# Redesigning a nanobody against a Pseudodesulfovibrio cupin domain protein

Target cupin domain protein: MPDITRMFRGPLNDFEVEVVFGGTEDTSPYEAHTYEEYVFLAEGEIVVTRDDRDEPETFTGPAYLHVPTGVMHSFDLRKTPTRLVVIHPARNDGGV

Starting nanobody (VHH): QVQLQESGGGLVQAGGSLRLSCAASGRTFDIDYMGWFRQAPGKEREFVATVELSTGSTVYADFVKGRFTLSRDNAKNMVYLQMNSLKPEDTAVYYCGAFVPIEDSPYGGFRLYWGQGTQVTVSS

Backbone model:
């Protein structure tokens, strides 16, 4: 598991911002959410596997991607360090 | 472990209405949310609406703008999408989705199950 720091939660719980500090061999579970994710890859490299694409996609920072609601996805971190900023609009499902 | 069957699609003139239905079967106790998504040719699948089955709480995509209403019948394991004031841009294949919690996920994520889709075509 990468080191995840919640920076802040927006007013009325309308969104959440997280900073991810990770490296080679860190991964996320393959899952979907009831909200979307906006991912800013500041530095490093990730491979994204998602069920709305035919093949995994590689991103090298700086880069941006969006994961819509209902898309199964996982991230595989391929460099040390890898730094992400993740924004979860409309998150209300217990991400504390 | 969850099967979904959509019905109610078809051809309708702009300004018209359709009601989509989705029946869930299998391990339906495991489902936390059900909802509708749509995909037009050459476009990515997009979120339309979801309902939390335990509470009836609904969320709609911004483009819905009050034209669609999502409702549920937990006794029948059904959800319904009432679509009014239809526009040509609503033309798409509509998919029912079911969100099943992934036990032990540190992020509270879901596994998704999908129906085969029902075509909605709105003519001008």
């Amino acid at each position: 598991m990468p080191d995840i720091t919640r920076m802040f939660r927006g007013p009325l719980n309308d969104f959440e911002v997280e900073v991810v500090f990770g490296g080679t061999e860190d991964t996320s579970p393959y899952e979907a959410h009831t909200y979307e994710e906006y991912v800013f890859l500041a530095e490093g490299e990730i491979v994204v596997t998602r069920d709305d694409r035919d093949e995994p996609e590689t991103f090298t920072g700086p880069a941006y991607l969006h994961v819509p609601t209902g898309v199964m996805h996982s991230f595989d971190l391929r460099k040390t360090p890898t730094r992400l900023v993740v924004i979860h609009p409309a998150r209300n499902d217990g991400g504390v | 472990q969850v099967q979904l069957q959509e019905s109610g699609g078809g051809l309708v003139q702009a300004g018209g209405s359709l009601r989509l239905s989705c029946a869930a079967s299998g391990r339906t106790f495991d489902i936390d949310y059900m909802g509708w998504f749509r995909q037009a040719p050459g476009k990515e699948r997009e979120f339309v609406a979801t309902v939390e089955l335990s509470t009836g709480s609904t969320v709609y995509a911004d483009f819905v703008k009050g034209r669609f209403t999502l409702s549920r019948d937990n006794a029948k394991n059904m959800v319904y999408l009432q679509m009014n004031s239809l526009k040509p841009e609503d033309t798409a294949v509509y998919y029912c989705g079911a969100f099943v919690p992934i036990e032990d996920s540190p992020y509270g994520g879901f596994r998704l199950y999908w129906g085969q889709g029902t075509q909605v075509t709105v003519s001008s």

The site was mostly loops, centred on target P29 to Y35 and P68 to M72, with the target's N-terminus and its charged R50 to R53 stretch also taking part. The binder reached it mainly through CDR3, supported by Y33 in CDR1 and framework residues F37, E44 and F47. Numbering is sequential along each chain and follows no antibody scheme.

All structures and changes in binding described here were predicted, not measured.

## P106E/G108H/G109Y/L112F

These four CDR3 replacements were predicted to weaken binding greatly. Binder P106 had rested on target M1 and P29, and binder L112 on target A32, G70 and M72, while the glycines made little contact. The variant could not be placed reliably. Losing the proline while adding three rings may have reshaped the loop, and the starting design remained the running best.

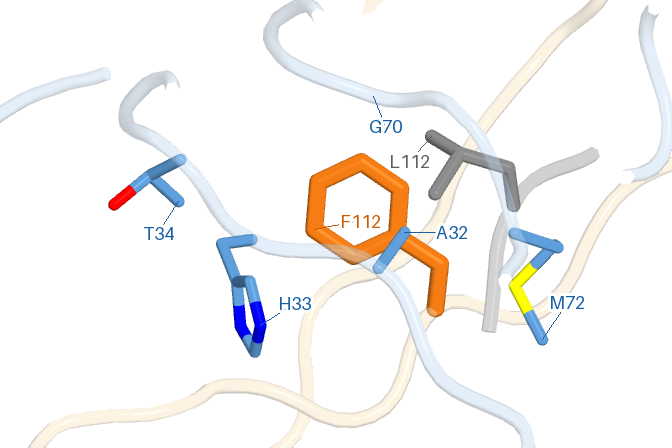
L112F near target A32, G70 and M72, with the old side chain gray, the new one orange and target residues blue. Each close-up shows one of several predicted models, with close polar atoms joined by dashes; some don't hold up in repeat predictions, and the text doesn't count them.

## Y33D/P106E

Y33D/P106E was a far poorer predicted binder and was dropped. Binder Y33 had lain against target T34, and binder P106 against target M1 and P29. With both rings exchanged for carboxylates, no dependable pose emerged, perhaps because charged groups are costly to bury.

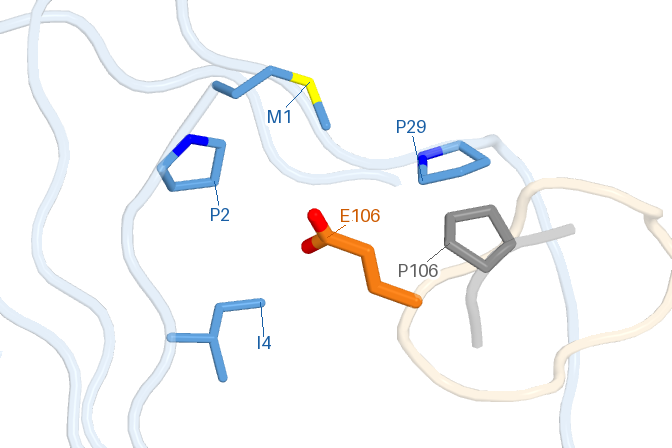
P106E beside target M1, I4 and P29.

## P106S/L112F

P106S/L112F was also predicted to be very damaging, and its placement was uncertain. Serine lacks the ring that met target M1 and P29, and phenylalanine may have been too bulky beside target A32 and M72. Either could have been responsible, and neither was kept.

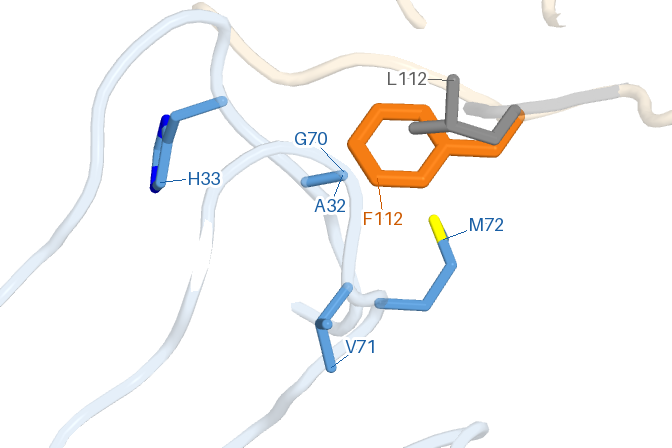
L112F, laid onto the earlier pose, near target A32, G70 and M72.

## Y107M/F110P

With Y107M/F110P in CDR3, the modelled interaction got much weaker. Binder Y107 had spanned target M1, I4, P29 and E31. Binder F110 had touched target T34 and shared a backbone hydrogen bond with target A32. Proline has no amide hydrogen and restricts the backbone, so it may have broken that pairing, although the discarded variant gave no reliable structure to check.

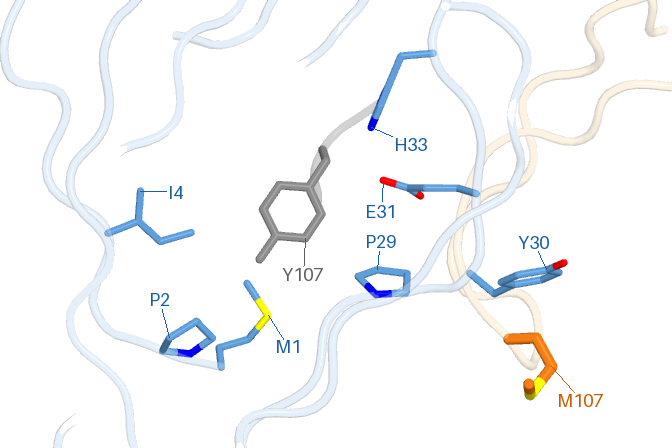
Y107M, overlaid on the earlier pose, with target M1, I4, P29 and E31.

## G109F/L112Q

G109F/L112Q was expected to hurt badly and was set aside. Binder G109 had just grazed target E31, A32 and H33, where a ring might not fit. Glutamine at binder 112 brought a polar amide to a largely nonpolar contact. Both explanations are tentative, since the complex was unresolved.

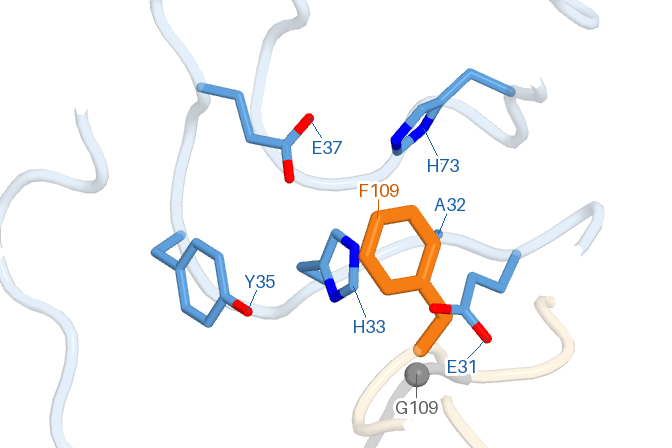
G109F, placed on the earlier pose, beside target E31, A32 and H33.

## Y33W/G109A

Y33W/G109A was predicted to weaken binding sharply, leaving the starting design as the running best. The replacements enlarged the ring next to target T34 and added a methyl near target E31 to H33. No convincing pose survived these modest changes, suggesting tight space at one position or a need for glycine's backbone freedom.

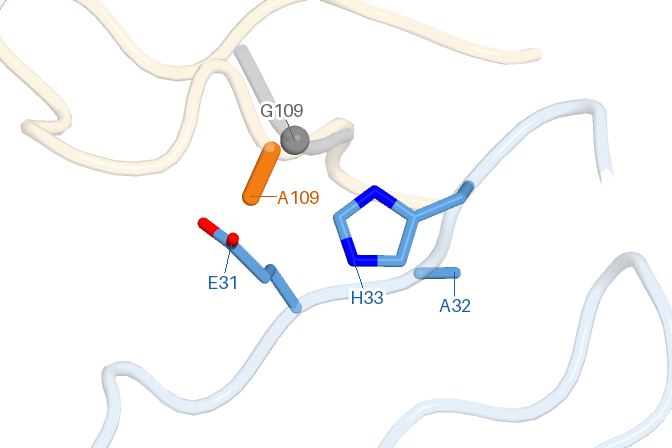
G109A, superimposed on the earlier pose, with target E31, A32 and H33.

## I102V/G108R

The CDR3 pair I102V/G108R was predicted to be advantageous and became the running best. Binder I102 had leaned on target E31, whereas the shorter valine only brushed target Y30 and E31. Binder 108 went from no steady contact to a light touch on target E31 and H33. Arginine might have complemented the glutamate's charge, but such faint contacts did not clearly explain the gain.

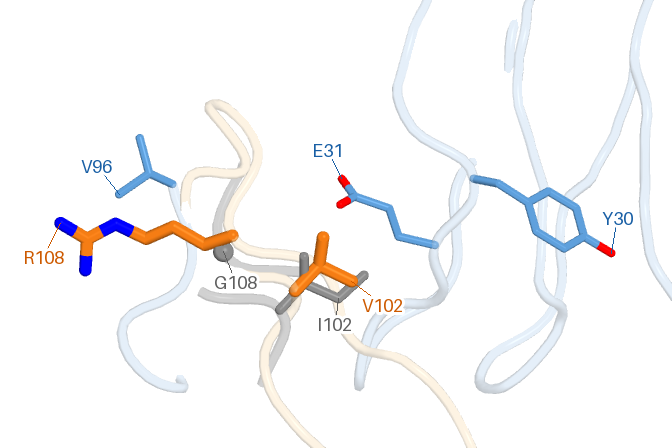
I102V/G108R with target Y30, E31 and V96.

## E52N/V102Q/R108G/R111Q

This set was predicted to strengthen binding further and was carried forward whole, including the return to glycine at binder 108. Binder Q102 lay against target E31 and hydrogen-bonded to the backbone of target Y30, something valine's side chain cannot do.

Elsewhere little changed. Binder 52 in CDR2 had no steady contact before or after, binder 111 still skimmed target M72, and binder G108 grazed target H33 and D93. The new hydrogen bond was a plausible contributor, but no design isolated it.

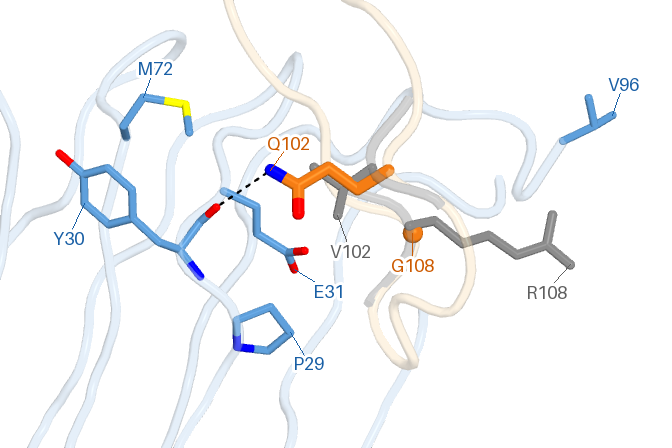
V102Q/R108G near target P29, Y30 and E31.

## F99I/S105N

F99I/S105N in CDR3 gave a much poorer predicted binder and was not kept. In the running best, binder F99 had contacted target H33, T34 and G70, bridging the two main loops, and binder S105 had hydrogen-bonded to target E31. The variant had no trustworthy pose. Branched isoleucine may have failed to cover the surface that the flat ring had reached.

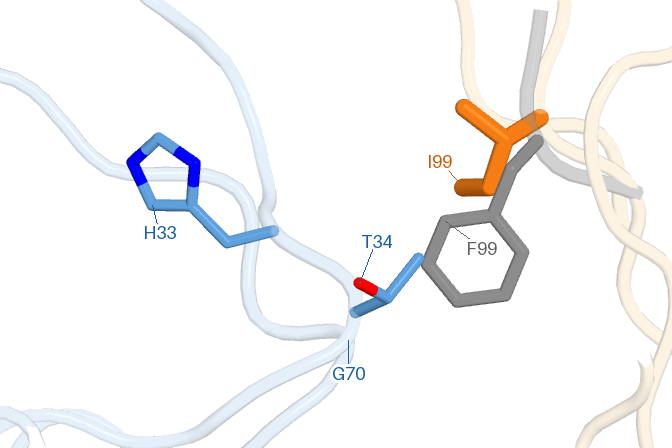
F99I, laid onto the earlier pose, with target H33, T34 and G70.

## V59S/G108Q/F110D/L112H

These replacements were predicted to be highly damaging and were discarded. Binder V59 in CDR2 had contacted target N92, and binder G108 had touched little. Binder F110 and L112 had together covered target A32, T34 and M72. Making three nonpolar contacts polar probably cost packing, though the new arrangement could not be established.

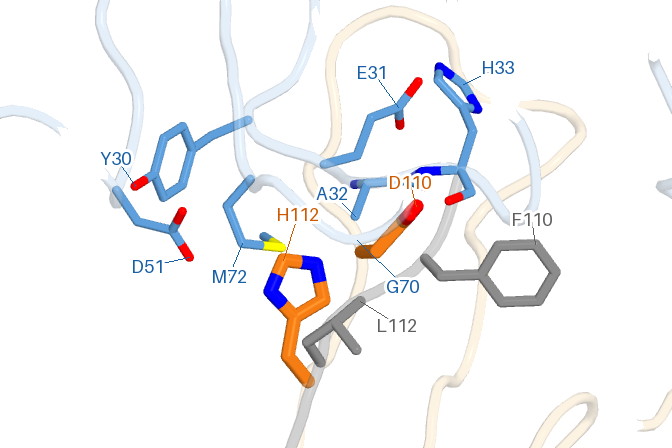
F110D/L112H, overlaid on the earlier pose, near target A32, H33 and M72.

## Y107V/F110H

The modelled interaction became far weaker with Y107V/F110H, so the running best stood. Binder Y107 had been lying across target I4, S28 and P29, and binder F110 across target A32 and T34. Valine has less reach and histidine is more polar, either of which might explain why no clear pose was found.

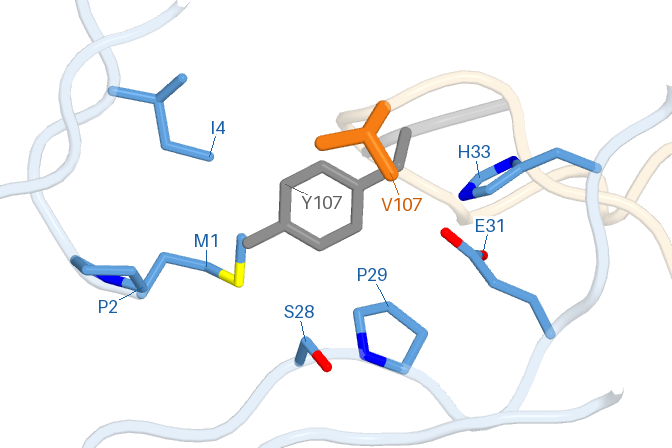
Y107V beside target I4, S28 and P29.

## S105D/L112A

S105D/L112A was expected to help and became the new running best. The local contacts did not explain this: binder D105 traded a hydrogen bond with target E31 for a close approach of like charges, and binder A112 kept target M72 but lost target A32.

The gains appeared in the framework. Binder Q39 hydrogen-bonded to the backbone of target D52. Binder E44 gained a salt bridge with target R50 and a hydrogen bond to target H66, and was no longer close to the negative target D52. Meanwhile, binder F99 lost target H33 and T34. The smaller residue at binder 112 may have let the nanobody settle differently, but the two replacements were never separated.

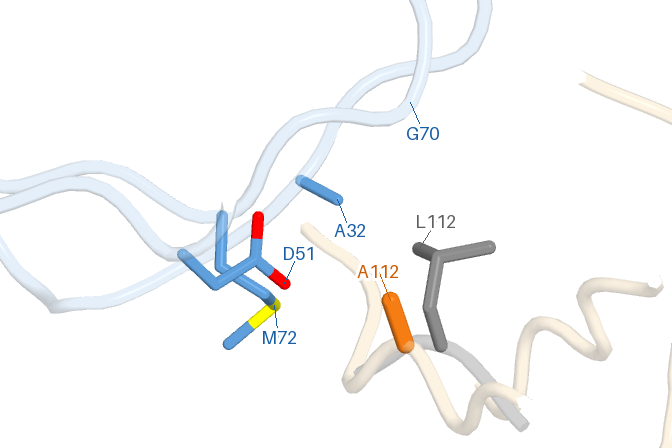
L112A among target A32, D51, G70 and M72.

## Y107K/G109S

Y107K/G109S was predicted to weaken binding and was not adopted. Binder Y107 had covered target M1, I4, P29 and E31, whereas lysine only brushed target D93. Binder S109 gained packing and a hydrogen bond with target E31, the backbone of binder G108 bonded to target H33, and binder T50 met target V96. These additions apparently did not make up for the lost aromatic surface.

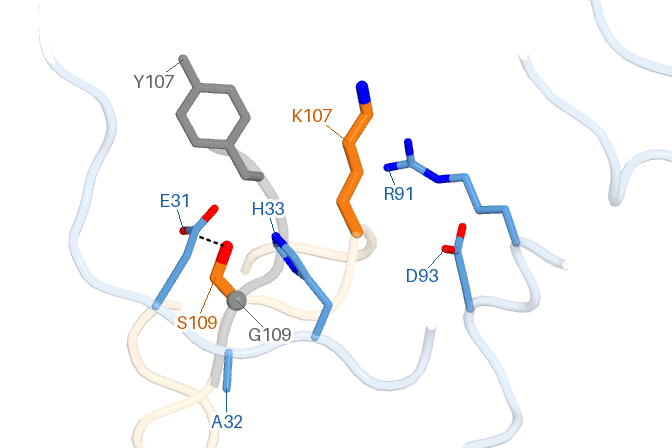
Y107K/G109S, with the old binder laid onto the new pose, near target E31, H33 and D93.

## G109K/F110S

G109K/F110S was expected to hurt severely and was dropped. Serine can still form a backbone hydrogen bond, but it lacks the ring that had sat on target A32 and T34. Lysine may also have crowded target E31 to H33. No reliable pose was available to distinguish these effects.

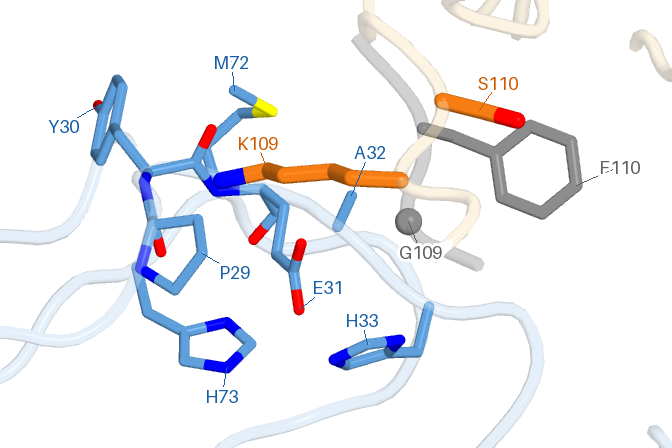
G109K/F110S, placed on the earlier pose, beside target E31, A32 and H33.

## Y33V/A112W

Y33V/A112W was a far poorer predicted binder than the running best, which stayed in place. Valine may have fallen short of target T34, while tryptophan put a large ring where alanine had fitted against target M72. The variant's position on the target was uncertain.

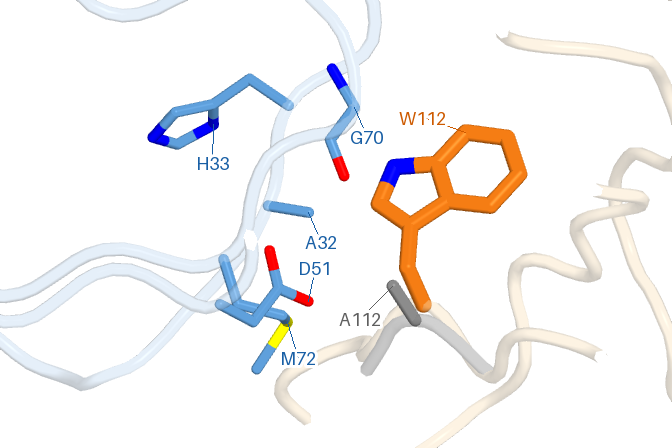
A112W, superimposed on the earlier pose, near target D51, G70 and M72.

## F99R/F110P

F99R/F110P was predicted to be strongly damaging and was rejected. It removed both rings around target A32, with binder F99 having also reached target G70, and binder F110 target T34. A buried charge or a disrupted backbone pairing could account for the lack of a credible pose.

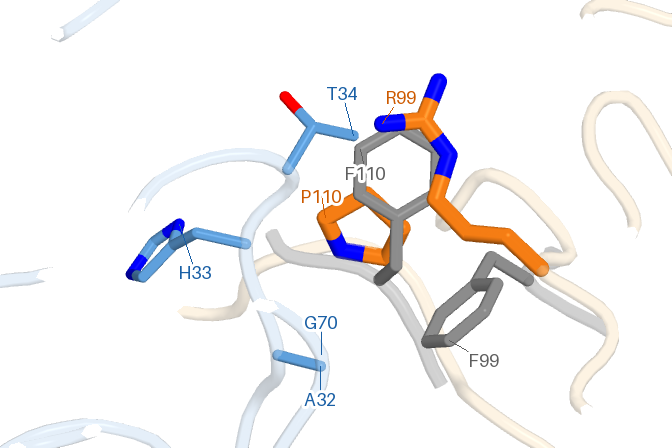
F99R/F110P, laid onto the earlier pose, with target A32, T34 and G70.

## The final design and what the target wants

The best design carried E52N/I102Q/S105D/R111Q/L112A. It was a far better predicted binder than the start, with a confidently modelled interface.

Final sequence: QVQLQESGGGLVQAGGSLRLSCAASGRTFDIDYMGWFRQAPGKEREFVATVNLSTGSTVYADFVKGRFTLSRDNAKNMVYLQMNSLKPEDTAVYYCGAFVPQEDDPYGGFQAYWGQGTQVTVSS

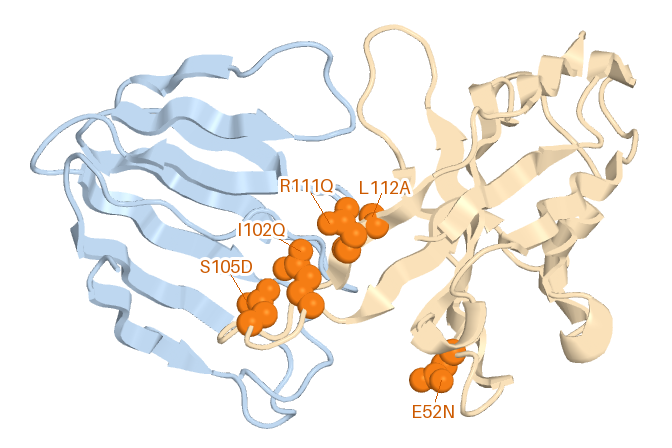
The final complex, with the target pale blue, the binder pale orange and side chains that differ from the start as orange spheres.

The predictions favored keeping the binder's aromatics: Y107 over target M1, I4 and P29, F99 between target A32 and G70, Y33 on target T34, and F110 with its backbone paired to target A32. Binder F37 and F47, never varied, rested on target G70 and T69.

Around these, the favored design used polar contacts. Binder Q102 reached the backbone of target Y30, while binder Q39, E44, the R45 backbone and W114 engaged target R50 to R53. A small side chain at binder 112, introduced together with D105, accompanied the improved framework contacts.

The predictions disfavored designs that replaced the contacting aromatics or P106, gave binder 109 a side chain, or put a bulky or polar residue at binder 112. Every design changed several positions, so these preferences were inferred from combinations and remain unproven for any single replacement.